Client: The target is a GNAT family N-acetyltransferase from Shewanella: MFIRKAIPSDINEMSALMMCSAKQHITPILDEKAEVLLLNSMSTDKLAQYFDEDHDYYVAIIDDQIVGLIGMKAVSHLLHLFVSDAFQGRGLARRLWKTAKMAALNGAELMAFTVNSAINAQKVYKKLGFVPIDGIRTCNGFSDIPMTLTLSNVDEKAE

The starting design is a 90-residue minibinder: MLSRRSRRAMRRFLEAHQELYERRGGNPTREDVLAEAGMSPEEADRLAEALLRNRSRANRQIHRAFVRLLGDLADSPELPAFARLRRAAQ

Computed backbone of the complex, before any changes:
Amino acid sequence: MFIRKAIPSDINEMSALMMCSAKQHITPILDEKAEVLLLNSMSTDKLAQYFDEDHDYYVAIIDDQIVGLIGMKAVSHLLHLFVSDAFQGRGLARRLWKTAKMAALNGAELMAFTVNSAINAQKVYKKLGFVPIDGIRTCNGFSDIPMTLTLSNVDEKAE
Amino acid sequence: MLSRRSRRAMRRFLEAHQELYERRGGNPTREDVLAEAGMSPEEADRLAEALLRNRSRANRQIHRAFVRLLGDLADSPELPAFARLRRAAQ
């Protein structure tokens, strides 16, 4: 198992992973309009657009298959974090996050990371160190919780 | 580019929010965050002005977080930089 930066030939598999996960865990609680909007944001066309924009993706590979992915928008915003259900509980989300976080810090001086968490994903982000900064927001039938992870300066912990 | 003093002030603010949230198990009031950070509303407005002068795509989401945490301060006529920062974060 290893993690690498995503390349354009990964897009079809990435889209399939994200849509499968969303259909299993997110869209059942969405109305029809919100479901269409969410799934469209995970389409191959949208991912191709993101690869041309200020987005960085990393994929976790097991047996030549993408089993997880993380996408960062504009360096510091966690946009996508997905792990295949069959590979849950192996620390893949934390490893994907660590990879993306280190890459972002290597390329920029940052104070914090942000994420807009799905209601049922908040616990995952809290384990990564994110805290809520606002209550539940609803827009276009989709609800999320904005969260931040404040970065320590070099003198916050003795290590 | 944001000055070292402004970066330190923003970090103090964000750390104060995180500490209060963890300690209390919920979102603190903006007054509590400012007090914990040792920051007056006027200092927060000066920080907002510095952020407006030094916006980047990498800081855009952090700017939105800052505005959200200070809520109604963005509507104060004596703190005009917040109103401008909120509009810019849209």

Which site are we discussing?

Consultant: A surface of the target that includes strand residues A112 to T114, R137, P146, T148 and T150, and loop residues D54, A74 to S76, A108 to M111 and V131 to G135. All structures here, and all verdicts on binding, are computed rather than measured. The best design so far, initially the starting one, is the parent sequence for each trial.

Client: The first trial is A9→R, in the binder's helix 1. The starting design has no reliable pose, so A9 has no known contacts. True or false: variant and parent sequence are predicted to bind about equally?

Consultant: True. The longer, charged side chain leaves the pose unresolved, and the change is dropped.

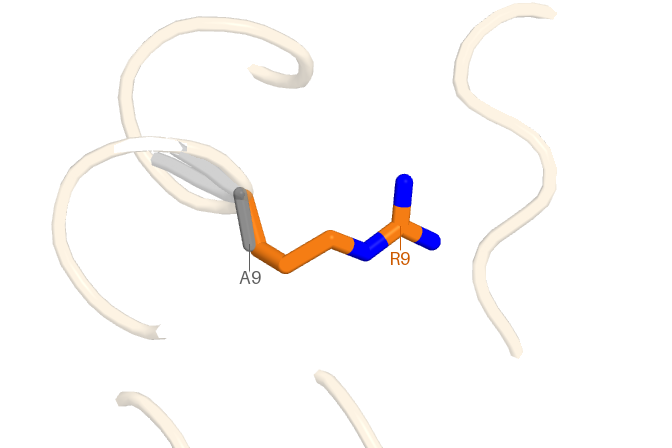
A9→R, with no target residue near enough to draw; close-ups show old side chains in gray, new ones in orange and target residues in blue. These views use one predicted model apiece and draw its polar contacts as dashes; the discussion ignores those that don't recur across predictions.

Client: How should Q61→N, A65→I and L69→I together rank? All lie in helix 4, with no established contacts.

Consultant: Far above the parent sequence in predicted binding, so all are kept. A pose emerges: N61 hydrogen-bonds to the target's S76 and T114, I65 rests against T114 and T148, and I69 against I133. A short polar group beside branched hydrophobic ones seems to suit this surface, though the trial cannot divide the credit.

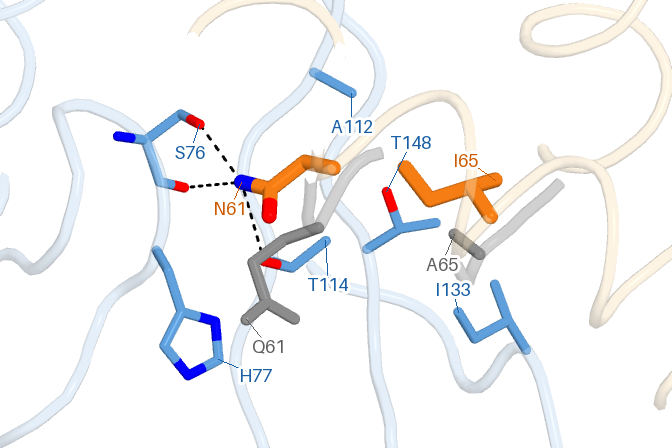
Q61→N and A65→I near target S76, T114, I133 and T148.

Client: N61 makes those hydrogen bonds, while the binder's R64 has no stable contact. How does N61→H with R64→F compare in predicted affinity?

Consultant: It falls far short, with no dependable pose. Histidine's ring may not reproduce asparagine's bonding geometry, but the phenylalanine could also be responsible.

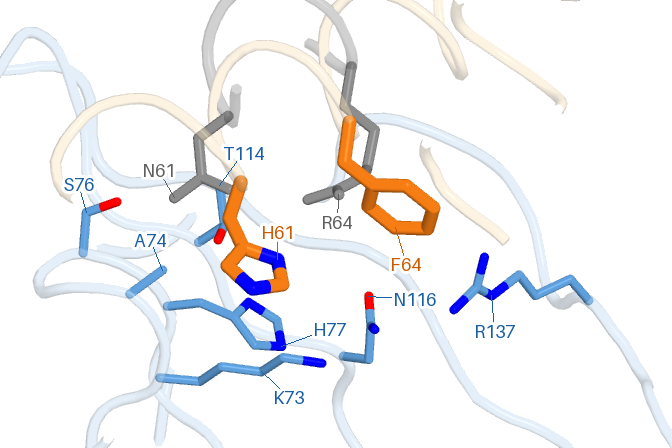
N61→H and R64→F near target S76, H77, T114 and R137.

Client: Judge R60→K, where helix 4 grazes the target's A74. Does modelled binding drop?

Consultant: No, it holds about steady, and the parent sequence stays. K60 finds no lasting partner, and small contact shifts elsewhere apparently balance out.

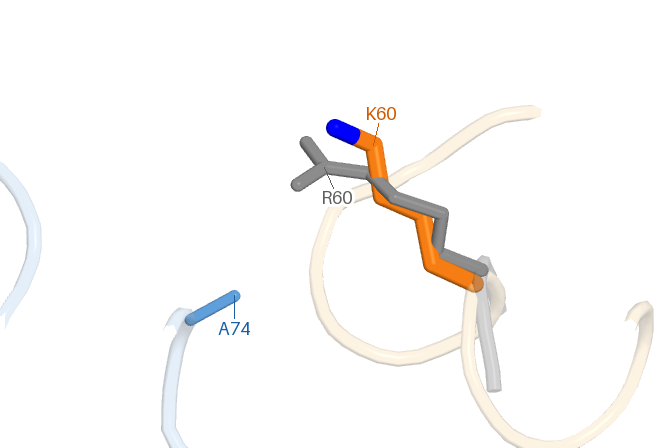
R60→K beside target A74.

Client: Consider P28→Y, N61→R and R68→Q. Loop residue P28 has no regular contact, N61 bonds to S76 and T114, and R68 lies against the target's I133 and P146, salt-bridging D134 near R137. Is predicted binding raised, lowered or preserved?

Consultant: Lowered. R61 loses the hydrogen bonds, meets the target's H77 and brings positive charge near its K73. Q68 keeps only I133, and Y28 just brushes P132. Either loss of polar pairing could explain the decline.

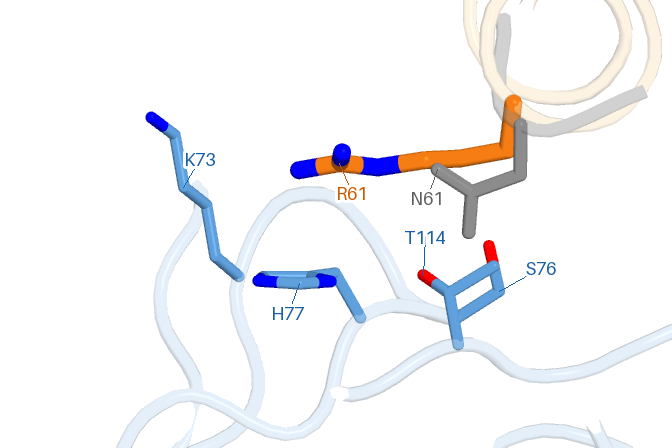
N61→R among target K73, S76, H77 and T114.

Client: Take N61→Q alone, at the same spot by S76 and T114. Is it true that predicted binding stays about equal?

Consultant: No, it is worse. Glutamine still bonds to T114, but leans on H77 and loses S76. The amide is the same, so one extra methylene probably carries it past its partner.

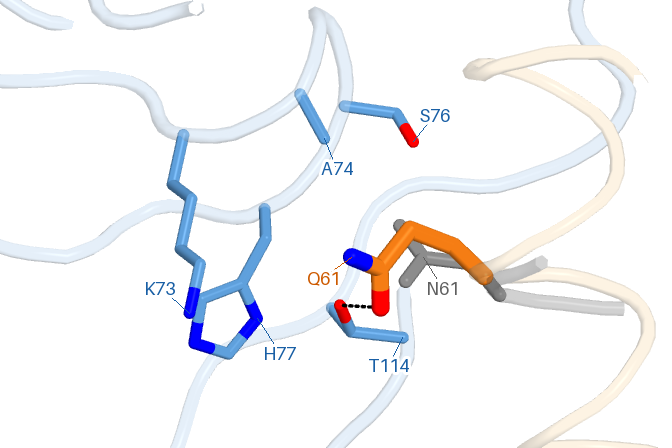
N61→Q near target S76, H77 and T114.

Client: The binder's M10 sits against the target's M111, and its loop residue A58 skims E109. Where should M10→F with A58→L rank?

Consultant: Far below the parent sequence in the predictions, with no trustworthy pose. Both add bulk, so crowding is plausible, but neither can be singled out.

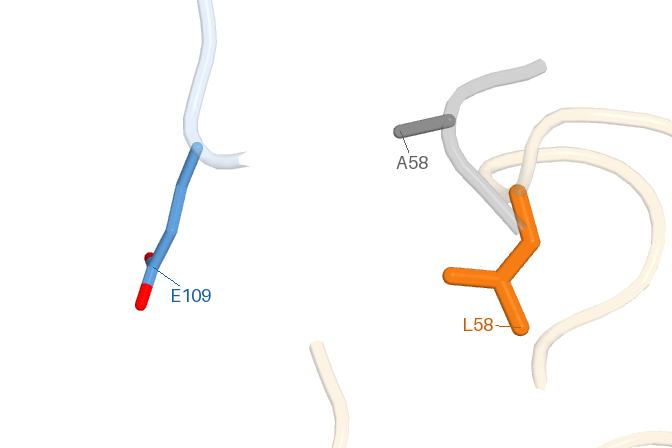
A58→L near target E109, with the variant laid onto the earlier design's pose.

Client: N59, in the same loop, has no consistent contact. How does N59→E compare in expected affinity?

Consultant: It outperforms the parent sequence and replaces it. E59 only grazes the target's E109 and M111, but the binder's A58 now meets V75 and bonds through its backbone to S76, while I65 reaches I133. The benefit may be indirect, through a better-seated loop.

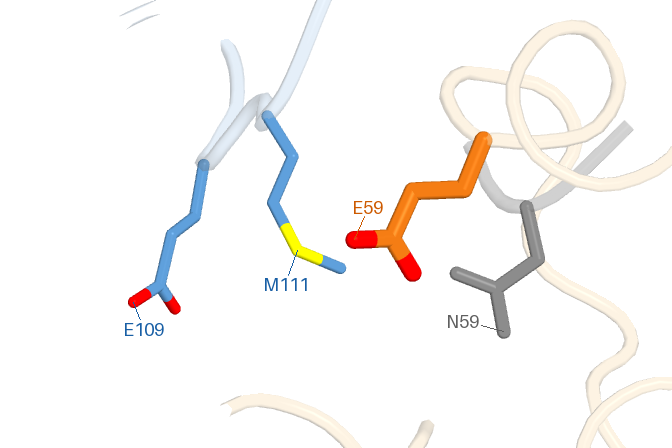
N59→E near target E109 and M111.

Client: Judge N61→Q with I65→A. N61 now bonds to S76 and the backbone of A112, and I65 touches T114, I133 and T148. Does predicted binding drop?

Consultant: Yes, steeply. Q61 merely leans on H77, A65 scarcely reaches I133, and the binder's L14 loses M111. Glutamine alone cost less, although in an earlier parent sequence, so stripping the hydrophobic contact at 65 probably adds to the damage.

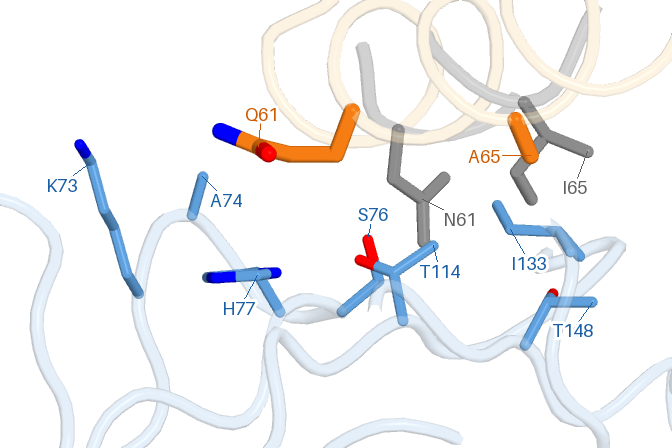
N61→Q and I65→A near target S76, H77, T114, I133 and T148.

Client: Consider L2→K with R60→Q. L2, near the binder's N-terminus, brushes M111, and R60 has no settled contact. What happens to modelled binding?

Consultant: It rises, and both changes carry forward. Neither new residue holds on to the target, and R68 even stops resting against D134, so the contacts do not explain the gain.

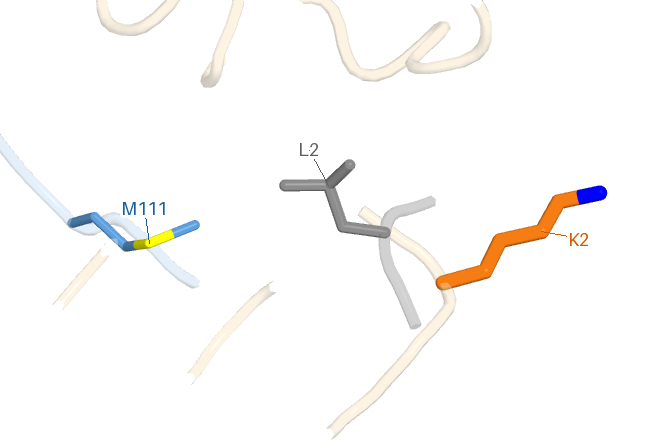
L2→K near target M111.

Client: In helix 1, L14 nestles against the target's M111 and T150, with a backbone hydrogen bond to T150, while E15 grazes T150 to S152. True or false: L14→E with E15→D leaves predicted binding about equal?

Consultant: False; it is far worse, and the pose becomes uncertain. Burying a carboxylate against methionine is the likelier cause, though aspartate also favors helices less than glutamate does.

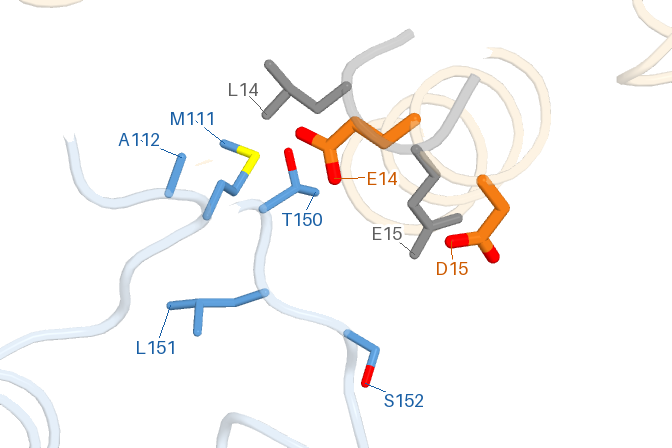
L14→E and E15→D near target M111, T150 and L151, with the variant laid onto the earlier design's pose.

Client: Loop residue N27 skims the target's P132 to G135, and E59 skims E109 and M111. How should N27→G with E59→D rank?

Consultant: Below the parent sequence in predicted binding. Neither replacement keeps a steady contact, and A58 loses V75 and S76. Those contacts arrived with E59, which hints that glutamate supports the loop better than the shorter aspartate or asparagine. Glycine's share is unknown.

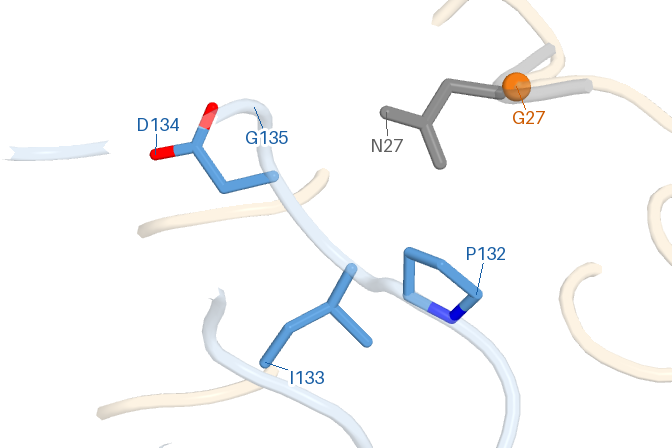
N27→G beside target P132 to G135.

Client: E15 lightly touches T150 to S152, and I62, in helix 4, lies against M111. How does E15→N with I62→L compare in computed affinity?

Consultant: It does better and becomes the parent sequence. N15 just reaches T150, L62 keeps M111, and R68 settles against D134 again. Leucine may suit the helix better, but these modest shifts give no clear explanation.

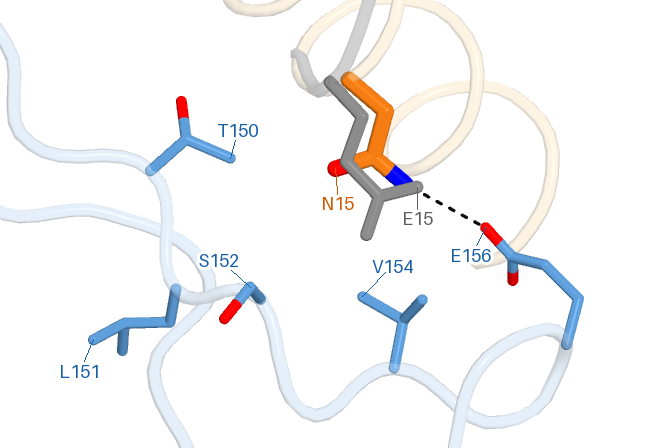
E15→N near target T150, L151 and S152.

Client: Judge L14→A with R64→K. L14 contacts M111 and T150, and R64 sits near the target's similarly charged R137. Does predicted binding drop?

Consultant: Yes, sharply, and no convincing pose remains. Lysine retains the charge, whereas alanine removes most of a hydrophobic side chain, so I suspect position 14, without an isolated test.

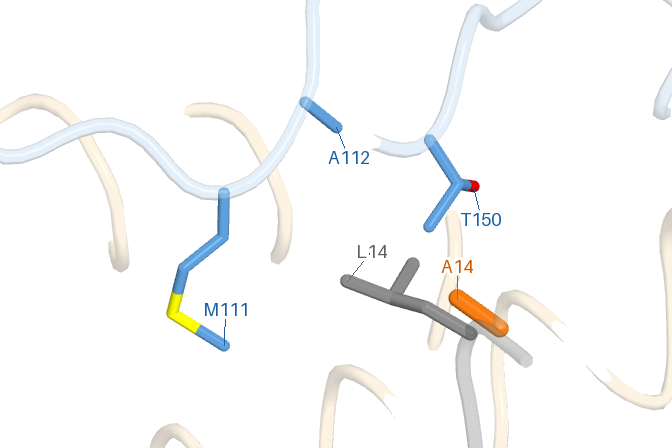
L14→A near target M111, A112 and T150.

Client: Consider A58→V, L62→M and I65→Y. A58 engages V75 and S76, L62 touches M111, and I65 spans T114, I133 and T148. Do they raise, lower or preserve expected binding?

Consultant: They lower it greatly, leaving no reliable pose. Valine and tyrosine may overfill close-fitting spots, but the effects cannot be separated from each other or from methionine's.

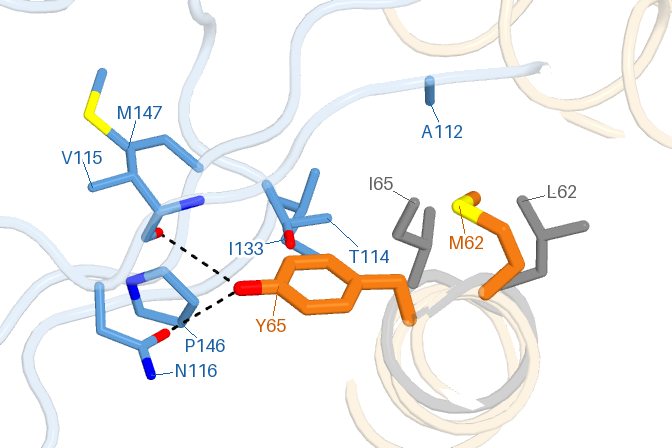
I65→Y and L62→M near target A112, T114, I133 and P146.

Client: The binder's R57 salt-bridges the target's D54, and A58 meets V75 and bonds to S76. True or false: R57→A with A58→G is predicted to bind about as well as the parent sequence?

Consultant: True, though it is not adopted. A57 only brushes A108 and L110, while G58 keeps the backbone bond to S76. The salt bridge and the V75 contact appear dispensable, at least when removed together.

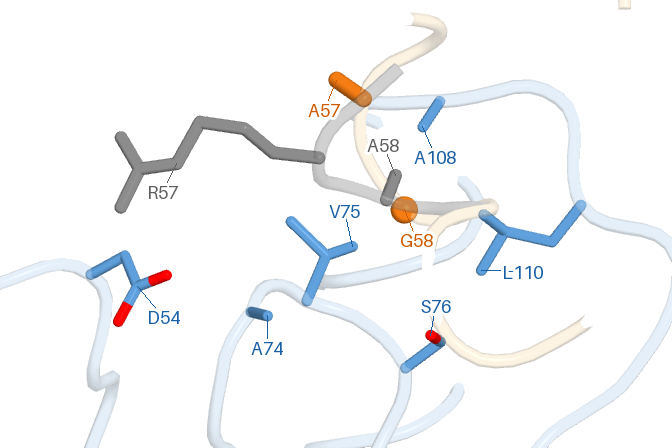
A58→G and R57→A near target D54, V75, S76, A108 and L110.

Client: N27 grazes P132 to G135, and R64 lies near R137. Where should N27→S with R64→H rank?

Consultant: Level in the predictions, so the parent sequence stays. S27 just touches P132, H64 has no steady partner, and N61 loses its bond to T114. Relief of charge repulsion may offset that loss, or both may matter little.

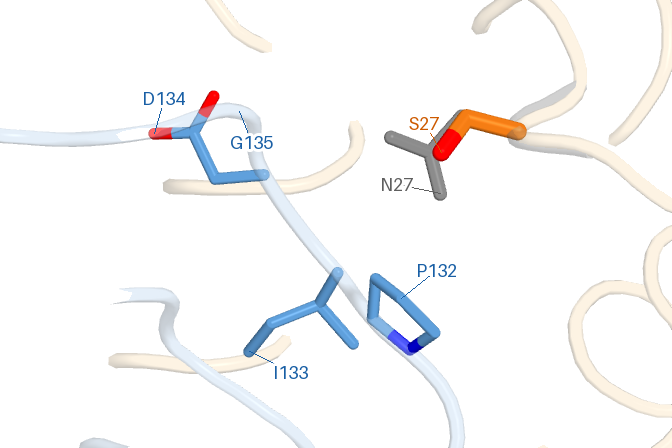
N27→S beside target P132 to G135.

Client: I65 fits against T114, I133 and T148. How does I65→F alone compare in predicted affinity?

Consultant: It falls far short. F65 keeps I133 and T148 but loses T114. The binder's H17 and N61 lose their bonds to the backbones of P132 and S76, and R68 leaves P146. The ring probably displaces the helix, suggesting that shape matters here as well as hydrophobicity.

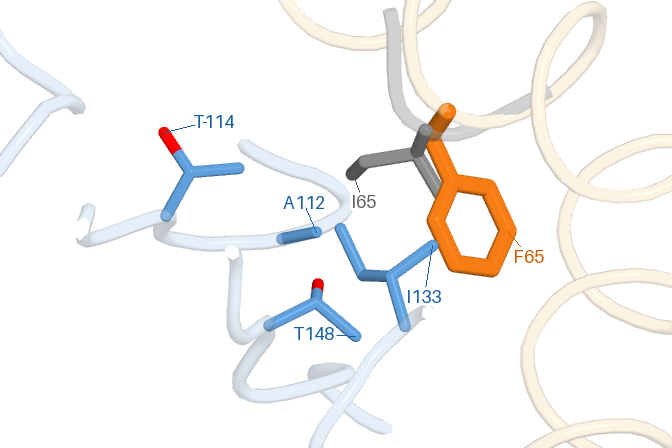
I65→F among target A112, T114, I133 and T148.

Client: Which design is best overall?

Consultant: The one carrying L2→K, E15→N, N59→E, R60→Q, Q61→N, I62→L, A65→I and L69→I. It has a confidently modelled interface and is predicted to bind far better than the start: MKSRRSRRAMRRFLNAHQELYERRGGNPTREDVLAEAGMSPEEADRLAEALLRNRSRAEQNLHRIFVRILGDLADSPELPAFARLRRAAQ

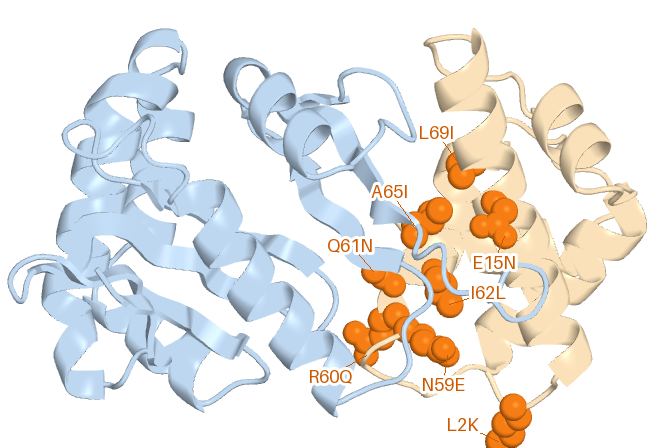
The final complex, with the target pale blue, the binder pale orange and side chains that differ from the start as orange spheres.

Client: What does this target want from a binder?

Consultant: The predictions favor a helix 4 with asparagine at 61, bonding to the target's S76, A112 and T114, and isoleucine at 65, against T114, I133 and T148. These choices have the most direct support, along with glutamate at 59, which seems to help the loop sit against S76.

They also favor hydrophobic cover for the target's M111 from the binder's M10, L14 and L62, and for I133 from I69, with R68 pairing with D134, though none of these is tested alone. Helix 1 adds hydrogen bonds from R11 to L151, H17 to P132 and Q18 to T150, while Y21 lies against V131 and P132; those residues are never varied. Positions 27, 57, 60 and 64 look more forgiving.

The predictions argue against longer or bulkier residues at 61 and an aromatic ring at 65. With less certainty, because other changes accompany them, they also disfavor alanine at 65, a small or charged residue at 14, and anything larger than alanine at 58.